Our target is a universal stress protein from the Cardiobacteriaceae. Its site runs from Val11 to Gln15, across a hydrophobic stretch between Val45 and Pro55, and along a helical face from Tyr58 to Lys76.

Target sequence: MFRKIMIAVDVEHEQFSEKAVQVALEIGGQTENVVYQMIAVIQPVGAGFVSSFLPKDYDKKIAEKAKAALKSFTKKHFPEGVQVKHIVAMGTIYEEINRIAREQNSELVIVASSKPNTKGLGPNAARVARYCDKPVLIIR

We start from a 76-residue minibinder with two helices joined by a loop.

Starting sequence: MKNYTVEELKEHLKVAEELYLEKKEDYEAQKKLYKENGEQVTKDTIEVHKAKYEIYFEGYKTVLKHLKEEIKKENQ

Backbone model:
């Protein structure tokens, strides 16, 4: 059923994404030729003076490390032979997820709450559910 | 480039310090988690935290440098 499954991963707290990957693999395991689209969104430093004092190219440096972390997370949690695409974006978390899910023709978007076992929905997961025009599965 | 007053740079320094210390705490926590259970955290995740800490620390040092320079101008 689902052949293009996006998984939003918090590369700074990858332990919160482990269950989301387990669920994604169970869903995708029922379909041949599934591509898992692993996305990490790096939130830029806020507007104003903060961004003005950071080193030049800080965003590229963080993006490079984030992509390496996504690849390591994949190696740890996905069986061999599974098709995985790694995407790093810089921007507002829910906006970048929505934009890239459209660009990648994602059929399902899986996001974890920021903390497992937290009562209530985390703000980023809530915004993805509110604004994404793809089916969204929230792992709580 | 926008010029900041000494008072503005003092406030910026306070924010920059709070931010880099927050990133330092995050980095130390992730290193501890990796040391205690490397199966929960990859080495590359530690490198993300390290890079963020180093970047924000460089930013803090930049603000401090600008503040010292501006104070020197006012004392001339």
């Amino acid at each position: 059923m689902f052949r293009k499954i996006m998984i939003a991963v918090d590369v700074e707290h990858e332990q919160f994404s482990e269950k989301a990957v387990q669920v994604a693999l169970e869903i995708g395991g029922q379909t041949e030729n599934v591509v898992y689209q692993m996305i990490a969104v790096i939130q830029p430093v806020g507007a104003g003076f903060v961004s003005s004092f950071l080193p030049k190219d800080y965003d590229k440096k963080i993006a490079e490390k984030a992509k390496a972390a996504l690849k390591s997370f994949t190696k740890k949690h996905f069986p061999e032979g599974v098709q995985v695409k790694h995407i790093v974006a810089m921007g507002t978390i829910y906006e970048e997820i929505n934009r890239i899910a459209r660009e990648q023709n994602s059929e399902l978007v899986i996001v974890a709450s920021s903390k497992p076992n937290t009562k209530g929905l985390g703000p980023n997961a809530a915004r993805v559910a509110r604004y994404c025009d793809k089916p969204v599965l929230i792992i709580r | 480039m926008k010029n900041y007053t000494v008072e503005e740079l003092k406030e910026h320094l306070k924010v920059a310090e709070e931010l880099y210390l927050e990133k330092k705490e995050d980095y130390e926590a992730q290193k501890k988690l990796y040391k205690e259970n490397g199966e929960q955290v990859t080495k590359d995740t530690i490198e993300v935290h390290k890079a963020k800490y180093e970047i924000y620390f460089e930013g803090y040092k930049t603000v401090l440098k600008h503040l010292k320079e501006e104070i020197k101008k006012e004392n001339q």

Every structure and binding outcome here is a computed prediction, never a measurement. Each variant makes three substitutions in the best binder so far, the incumbent, so they share the credit or blame.

## Variant 1

We begin with p.Val41Ile/p.Asp44Gly/p.Tyr56Phe. Binder Val41 grazes target Lys76, Asp44 lies against target Ala68 and Ala69 and hydrogen-bonds to Ser72, and Tyr56 rests on target Val45.

The predicted effect is positive, and this becomes the incumbent. Ile41 reaches target Glu14 and Gln15, Phe56 adds target Leu54, and Gly44 makes little contact. Better nonpolar packing may outweigh the lost hydrogen bonding.

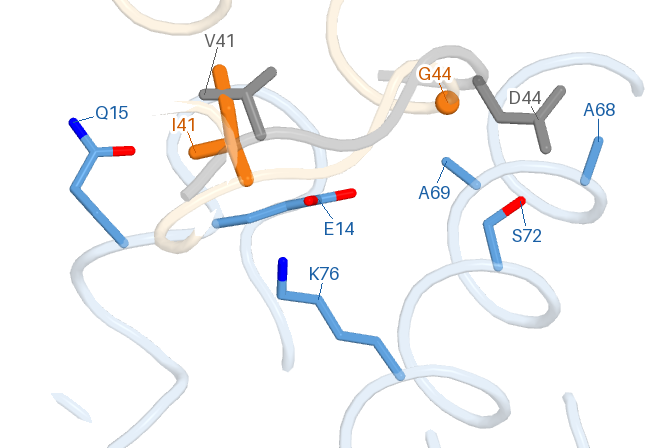
Here are p.Asp44Gly and p.Val41Ile near target Glu14, Gln15, Ala69 and Ser72, with old side chains gray, new ones orange and target residues blue. Here and below, any dashes link polar atoms that lie close in one sampled model; the text follows the consensus of the predictions, so the two can differ.

## Variant 2

Next comes p.Ile55Phe/p.Phe56Met/p.Thr62Leu. Binder Ile55 sits among target Leu54, Pro55, Tyr58, Lys61 and Ile62, Phe56 covers target Val45 and Leu54, and Thr62 brushes target Phe53.

These are predicted to destabilize the complex greatly. Leu62 settles onto target Phe53, but Phe55 loses target Leu54 and Met56 loses target Val45, suggesting that shape matters as well as hydrophobicity.

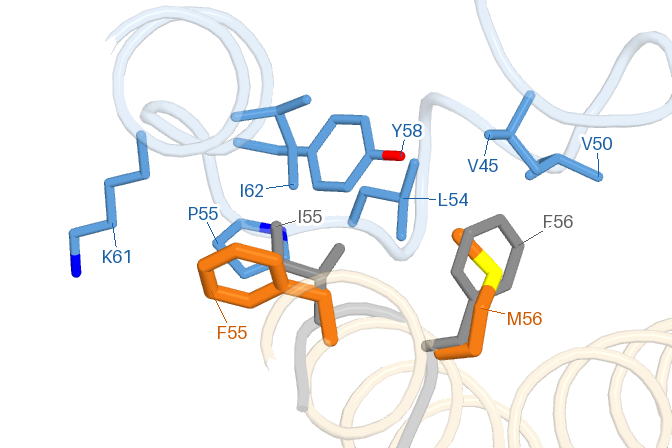
We see p.Ile55Phe and p.Phe56Met with target Val45, Leu54, Tyr58 and Ile62.

## Variant 3

Consider p.His12Met/p.Leu33Thr/p.Val48Tyr. Binder His12 contacts target Phe49, Leu33 skims target Gln15, and Val48 fits against target Val11 and Lys65.

The predicted effect is strongly negative. No reliable binding arrangement emerges, so we have no new contacts to read. Tyrosine may simply be too large for the valine's space.

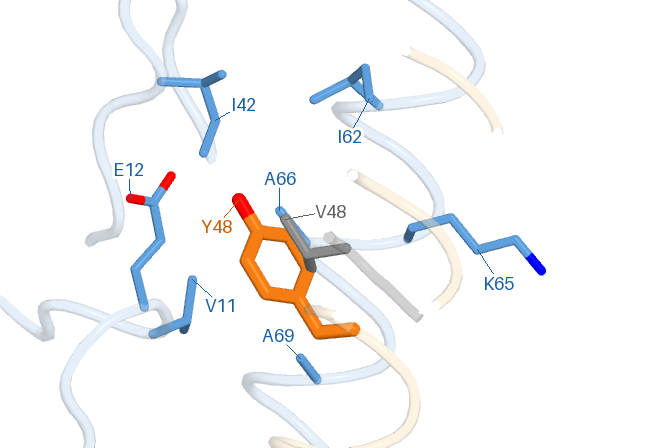
This view shows p.Val48Tyr with target Val11, Ile62 and Lys65.

## Variant 4

In p.Met1Gln/p.Glu47Ile/p.Phe56Tyr, we replace binder Met1, which touches target Phe53, Glu47, which forms a salt bridge with target Lys65, and Phe56, on target Val45 and Leu54.

A large destabilization is predicted. Gln1 has no lasting contact, Ile47 touches target Lys65 without pairing its charge, and Tyr56 keeps only target Val45. The added hydroxyl may suit this nonpolar patch poorly.

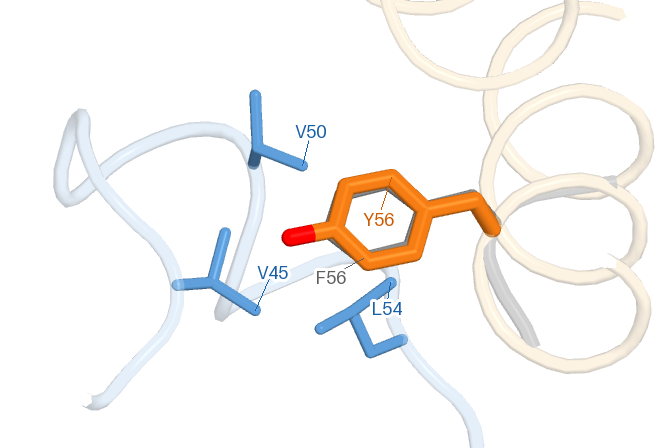
The substitution p.Phe56Tyr appears beside target Val45, Val50 and Leu54.

## Variant 5

Now take p.Tyr4Phe/p.Thr42Gly/p.Val63Phe. Binder Tyr4 grazes target Phe49 and Ser52, and Val63 meets target Phe53. Binder Thr42 hydrogen-bonds twice to target Glu14 and leans on Ser72 and Lys76.

The predicted effect is sharply negative. Phe4 remains marginal and Phe63 adds target Phe49, but Gly42 retains only the backbone bond. Removing threonine's side chain probably loosens the loop's hold.

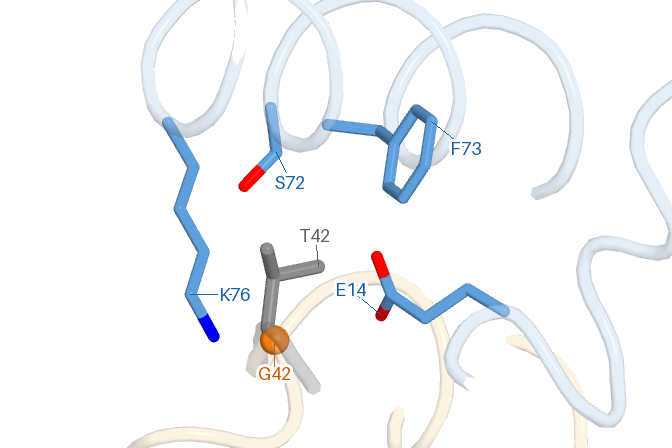
Here is p.Thr42Gly with target Glu14, Ser72 and Lys76.

## Variant 6

We turn to p.Tyr4Lys/p.Ala51Gly/p.Lys52Met. Binder Tyr4 is peripheral, and Ala51 just reaches target Lys61 and Lys65. Binder Lys52 lies along target Ile62 and pairs with Glu12.

The variant is predicted to destabilize the complex severely. Lys4 and Gly51 offer little contact, while Met52 keeps target Ile62 but loses the salt bridge. That lost charge is a plausible cause, and glycine may also weaken the helix.

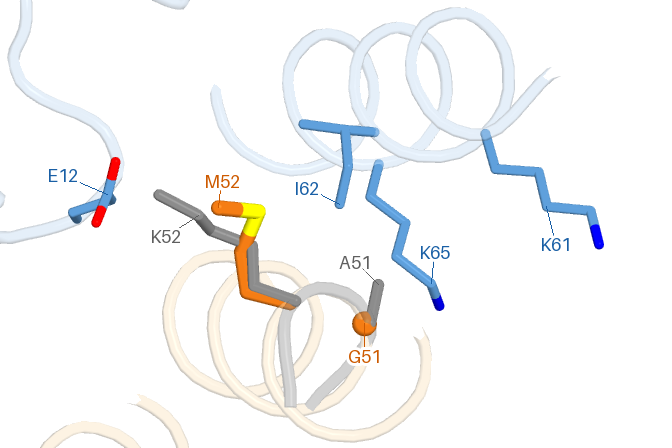
We see p.Lys52Met and p.Ala51Gly facing target Glu12, Ile62 and Lys65.

## Variant 7

Next is p.Gln30Leu/p.Leu33Ile/p.Phe56Tyr. Binder Gln30 and Leu33 both skim target Gln15, Gln30 also brushing target Glu12, while Phe56 spans target Val45 and Leu54.

Here the predicted effect is heavily negative. Neither Leu30 nor Ile33 holds a contact, and Tyr56 keeps only target Leu54. Tyrosine again covers less of the patch, although the other substitutions could matter too.

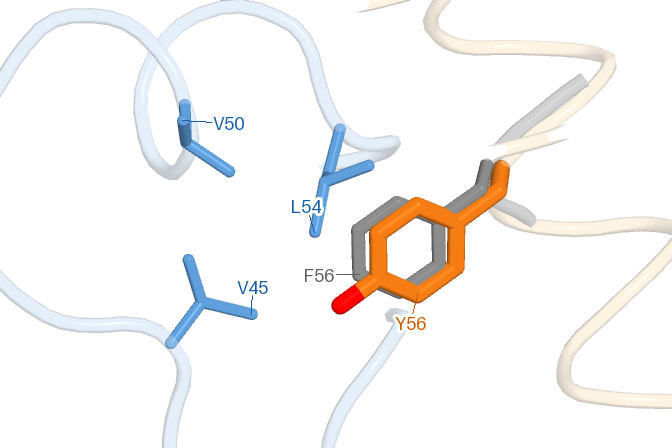
This view places p.Phe56Tyr against target Val45, Val50 and Leu54.

## Variant 8

Look at p.His12Arg/p.Thr45Ile/p.Val63Thr. Binder His12 and Val63 contact target Phe49 and Phe53, respectively. Binder Thr45 hydrogen-bonds to the backbone of target Val11 and sits against Glu14.

The prediction is a much less stable complex. Arg12 gains target Phe53 and a hydrogen bond to Ser52, but Thr63 nearly lets go of target Phe53. Ile45 touches target Val11 and Glu12 without a hydroxyl, likely leaving a backbone group unpartnered.

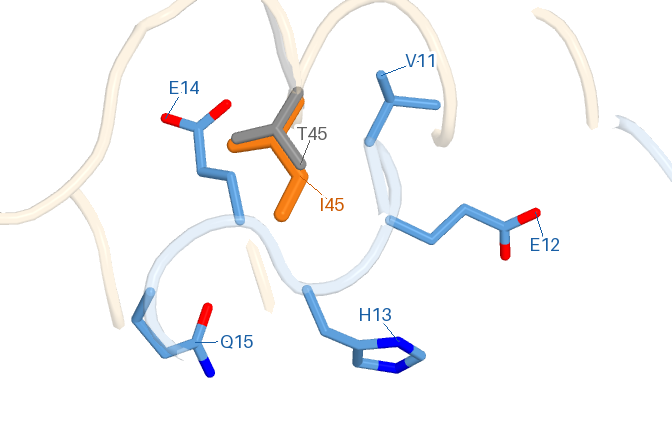
Here is p.Thr45Ile beside target Val11, Glu12 and Glu14.

## Variant 9

Now consider p.His12Ile/p.Thr45Ser/p.Ala51Val. Binder His12 rests on target Phe49, Thr45 bonds to the target's Val11 backbone, and Ala51 grazes target Lys61 and Lys65.

Together they are predicted to stabilize the complex, giving a new incumbent. Ile12 spans target Phe49, Val50 and Phe53, Ser45 preserves the hydrogen bond, and Val51 fills in against target Ile62 and Lys65. The likely benefit is more buried nonpolar surface with that bond intact.

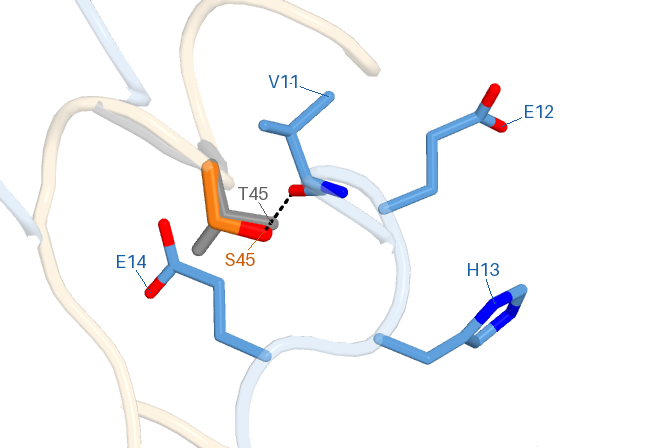
We see p.Thr45Ser alongside target Val11 through Glu14.

## Variant 10

Take p.His49Phe/p.Ile55Ala/p.His66Glu. Binder His49 hydrogen-bonds to the backbone of target Glu12, Ile55 contacts target Leu54, Tyr58 and Ile62, and His66 lies on target Phe53.

The predicted effect is negative. Phe49 and Glu66 keep their neighbors, but the hydrogen bond goes. Ala55 touches only target Pro55 and Tyr58, probably leaving the hydrophobic patch underfilled.

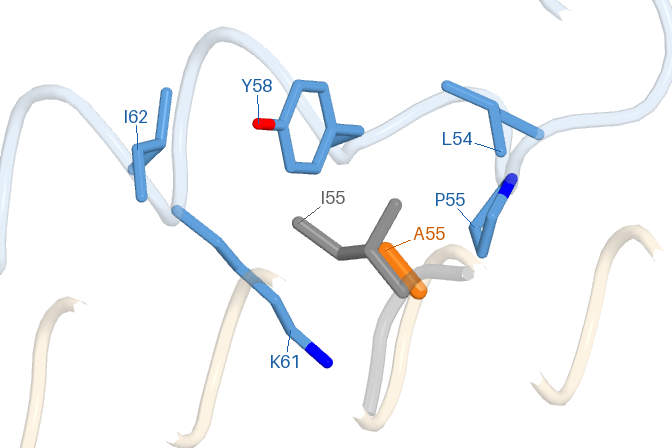
The substitution p.Ile55Ala appears among target Leu54, Tyr58 and Ile62.

## Variant 11

We come to p.Gly38Tyr/p.Val51Ala/p.Phe56Tyr. The backbone of binder Gly38 bonds to target Lys76, Val51 meets target Ile62 and Lys65, and Phe56 covers target Val45 and Leu54.

This combination is predicted to destabilize the complex. Tyr38 keeps the backbone bond, but Ala51 loses target Ile62 and Tyr56 loses target Leu54. Undoing these two earlier packing gains is the likeliest explanation.

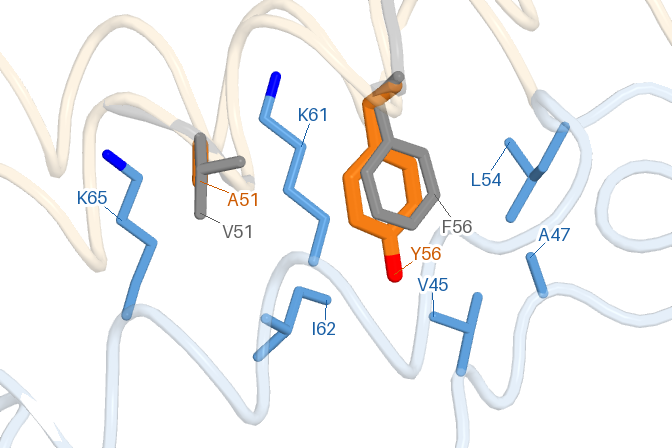
Here are p.Phe56Tyr and p.Val51Ala with target Val45, Leu54, Ile62 and Lys65.

## Variant 12

Next, p.Thr42Ser/p.Lys52Thr/p.Val63Leu. Binder Thr42 bonds to target Glu14 and touches Ser72 and Lys76, Lys52 engages target Glu12 and Ile62, and Val63 meets target Phe53.

On balance, the predicted effect is negative. Ser42 keeps both hydrogen bonds but packs less, and Leu63 stays on target Phe53. Thr52, short and uncharged, cannot make the salt bridge, which may explain much of the loss.

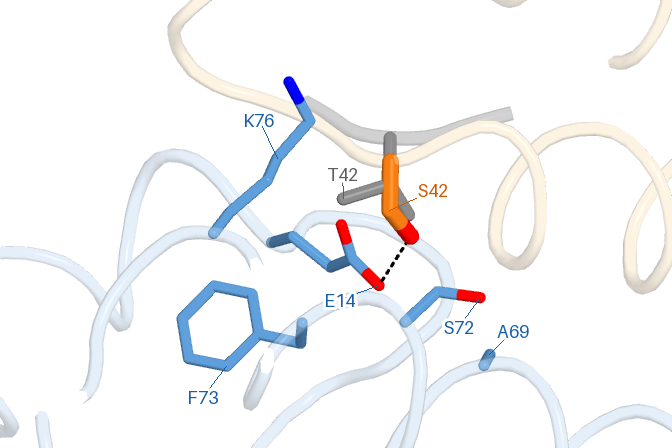
This view shows p.Thr42Ser near target Glu14, Ser72 and Lys76.

## Variant 13

Consider p.Val15Ile/p.Ser45Ile/p.Phe56Trp. Binder Val15 touches target Val50, Ser45 bonds to the target's Val11 backbone, and Phe56 sits on target Val45 and Leu54.

These are predicted to destabilize the complex badly, and the model cannot place the binder with confidence. All three side chains grow and a hydroxyl disappears, so crowding and a lost bond are possible causes, without contacts to confirm either.

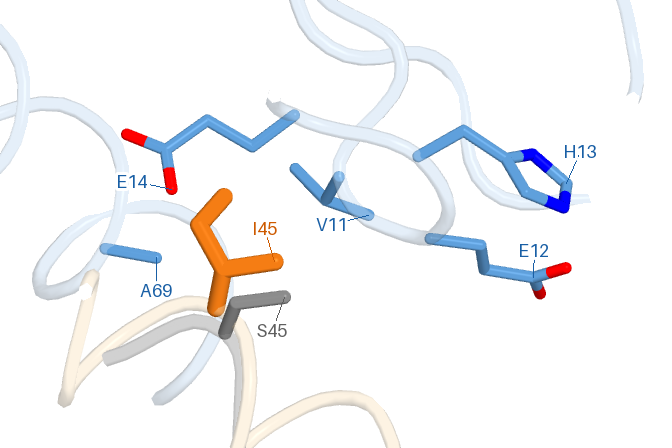
We see p.Ser45Ile with target Val11, Glu12 and Glu14.

## Variant 14

Now for p.Tyr4Met/p.Ile12Thr/p.Glu47Asn. Binder Tyr4 lies on target Phe53 in this incumbent, Ile12 spans target Phe49, Val50 and Phe53, and Glu47 pairs with target Lys65.

The predicted effect is essentially neutral, and the incumbent stays. Met4 and Asn47 make only glancing contact, while Thr12 holds both target phenylalanines. The salt bridge to target Lys65 therefore seems dispensable, and threonine's branched shape may stand in for isoleucine.

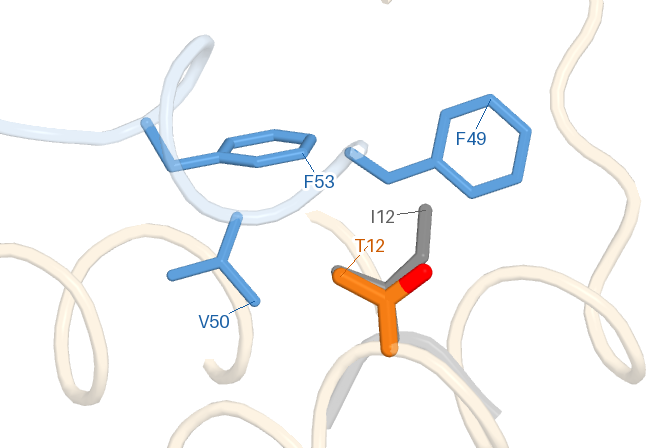
Here is p.Ile12Thr against target Phe49, Val50 and Phe53.

## Variant 15

We move to p.Glu39Val/p.Ile55Thr/p.Glu58Asp. Binder Glu39 bonds through its backbone to target Lys76, Ile55 contacts target Leu54, Tyr58 and Ile62, and Glu58 leans on target Pro55.

Strong destabilization is the prediction. Val39 keeps its bond, but Thr55 loses target Leu54 and Ile62, and Asp58 has no persistent partner. Both shorter side chains probably fail to cover this nonpolar surface.

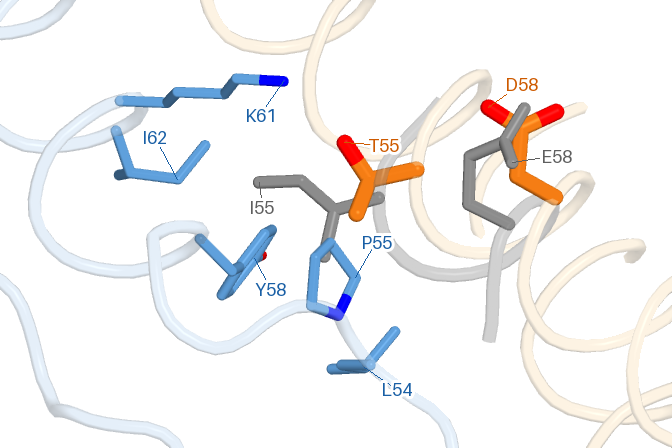
We see p.Ile55Thr and p.Glu58Asp beside target Leu54, Pro55 and Ile62.

## Variant 16

Take p.Tyr4Ile/p.Thr42Phe/p.Ser45Lys. Binder Tyr4 touches target Phe53, while Thr42 and Ser45 hydrogen-bond to target Glu14 and Val11, respectively.

The predicted effect is deeply negative. Ile4 loosens, Phe42 finds no stable contact, and Lys45 lies along target Val11 through Glu14 without the hydrogen bond. Binder Gly38 and Glu39 also release target Lys76, suggesting that bulk displaces the loop.

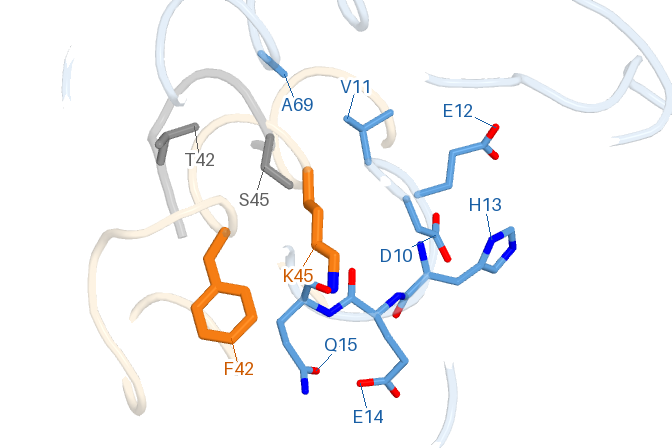
This view shows p.Ser45Lys and p.Thr42Phe near target Val11, Glu12 and Glu14.

## Variant 17

Next comes p.Leu9Met/p.Ala16Val/p.Ile55Tyr. Binder Leu9 brushes target Phe53, Ala16 meets target Val50, and Ile55 sits among target Leu54, Tyr58 and Ile62.

The complex is predicted to be destabilized. Met9 gains a firmer contact with target Phe53, and Tyr55 adds target Val45 and Pro55 while losing Ile62. Binder Val16 and Leu19 leave target Val50, and Ser45 loses its hydrogen bond, so the larger side chains may shift the whole binder.

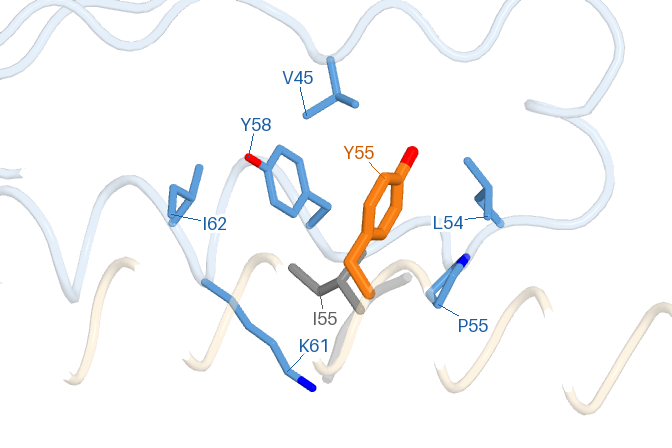
Here is p.Ile55Tyr among target Val45, Leu54, Tyr58 and Ile62.

## Variant 18

Consider p.Tyr4Phe/p.Gly44Phe/p.Ser45Asp. Binder Tyr4 rests on target Phe53, Gly44 skims target Ala69 and Ser72, and Ser45 bonds to the target's Val11 backbone.

The predicted effect is very negative. Phe4 keeps its contact and Phe44 meets target Ala69, but Asp45 loses the hydrogen bond and sits against target Glu14. Like charges probably repel here, and the new ring at 44 may crowd the loop.

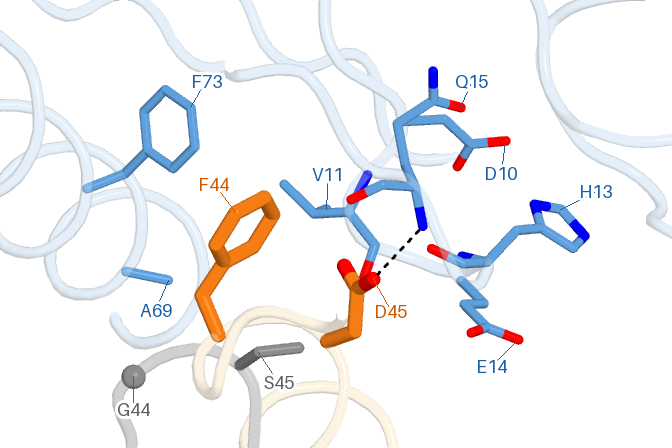
We see p.Ser45Asp and p.Gly44Phe with target Val11, Glu14 and Ala69.

## What the target asks for

The best design is variant 9, carrying p.His12Ile/p.Val41Ile/p.Asp44Gly/p.Thr45Ser/p.Ala51Val/p.Tyr56Phe. It is predicted to bind far better than the start, with a confidently modelled interface.

Final sequence: MKNYTVEELKEILKVAEELYLEKKEDYEAQKKLYKENGEQITKGSIEVHKVKYEIFFEGYKTVLKHLKEEIKKENQ

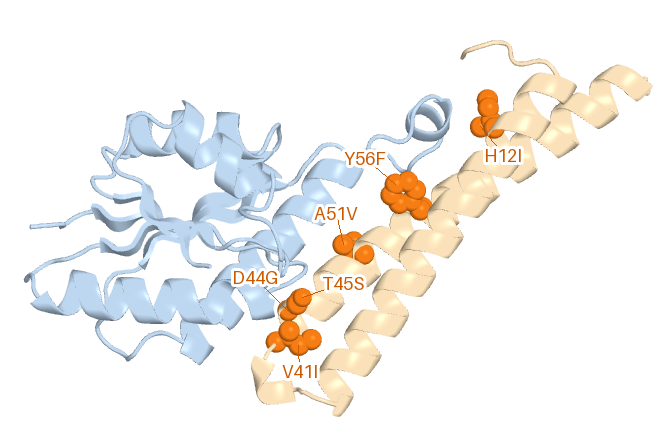
The whole final complex shows the target in pale blue, the binder in pale orange and side chains that differ from the start as orange spheres.

Remembering that no substitution was tested alone, the predictions favor closely fitted nonpolar side chains. Binder Ile12, Val15, Ala16, Leu19 and Val63 cover the target's Phe49, Val50 and Phe53 patch, with threonine apparently tolerated at 12. Along the binder's second helix, they favor Val48 against target Val11, Val51 and Ile55 against target Ile62, and Phe56 across target Val45 and Leu54.

They also favor precise polar contacts: binder Thr42 to target Glu14, a small hydroxyl at binder 45 and His49 to the target's Val11 and Glu12 backbone, and binder Lys52 to target Glu12. The binder's loop holds target Lys76 through its backbone, with Ile41 packing on target Gln15. Binder Tyr4 and Glu47 seem more negotiable.

On the binder, the predictions argue against bulk at 42, 44, 45 and 48, charge at 45, losing the lysine at 52, shrinking or enlarging Ile55, and trading Phe56 for tyrosine, methionine or tryptophan.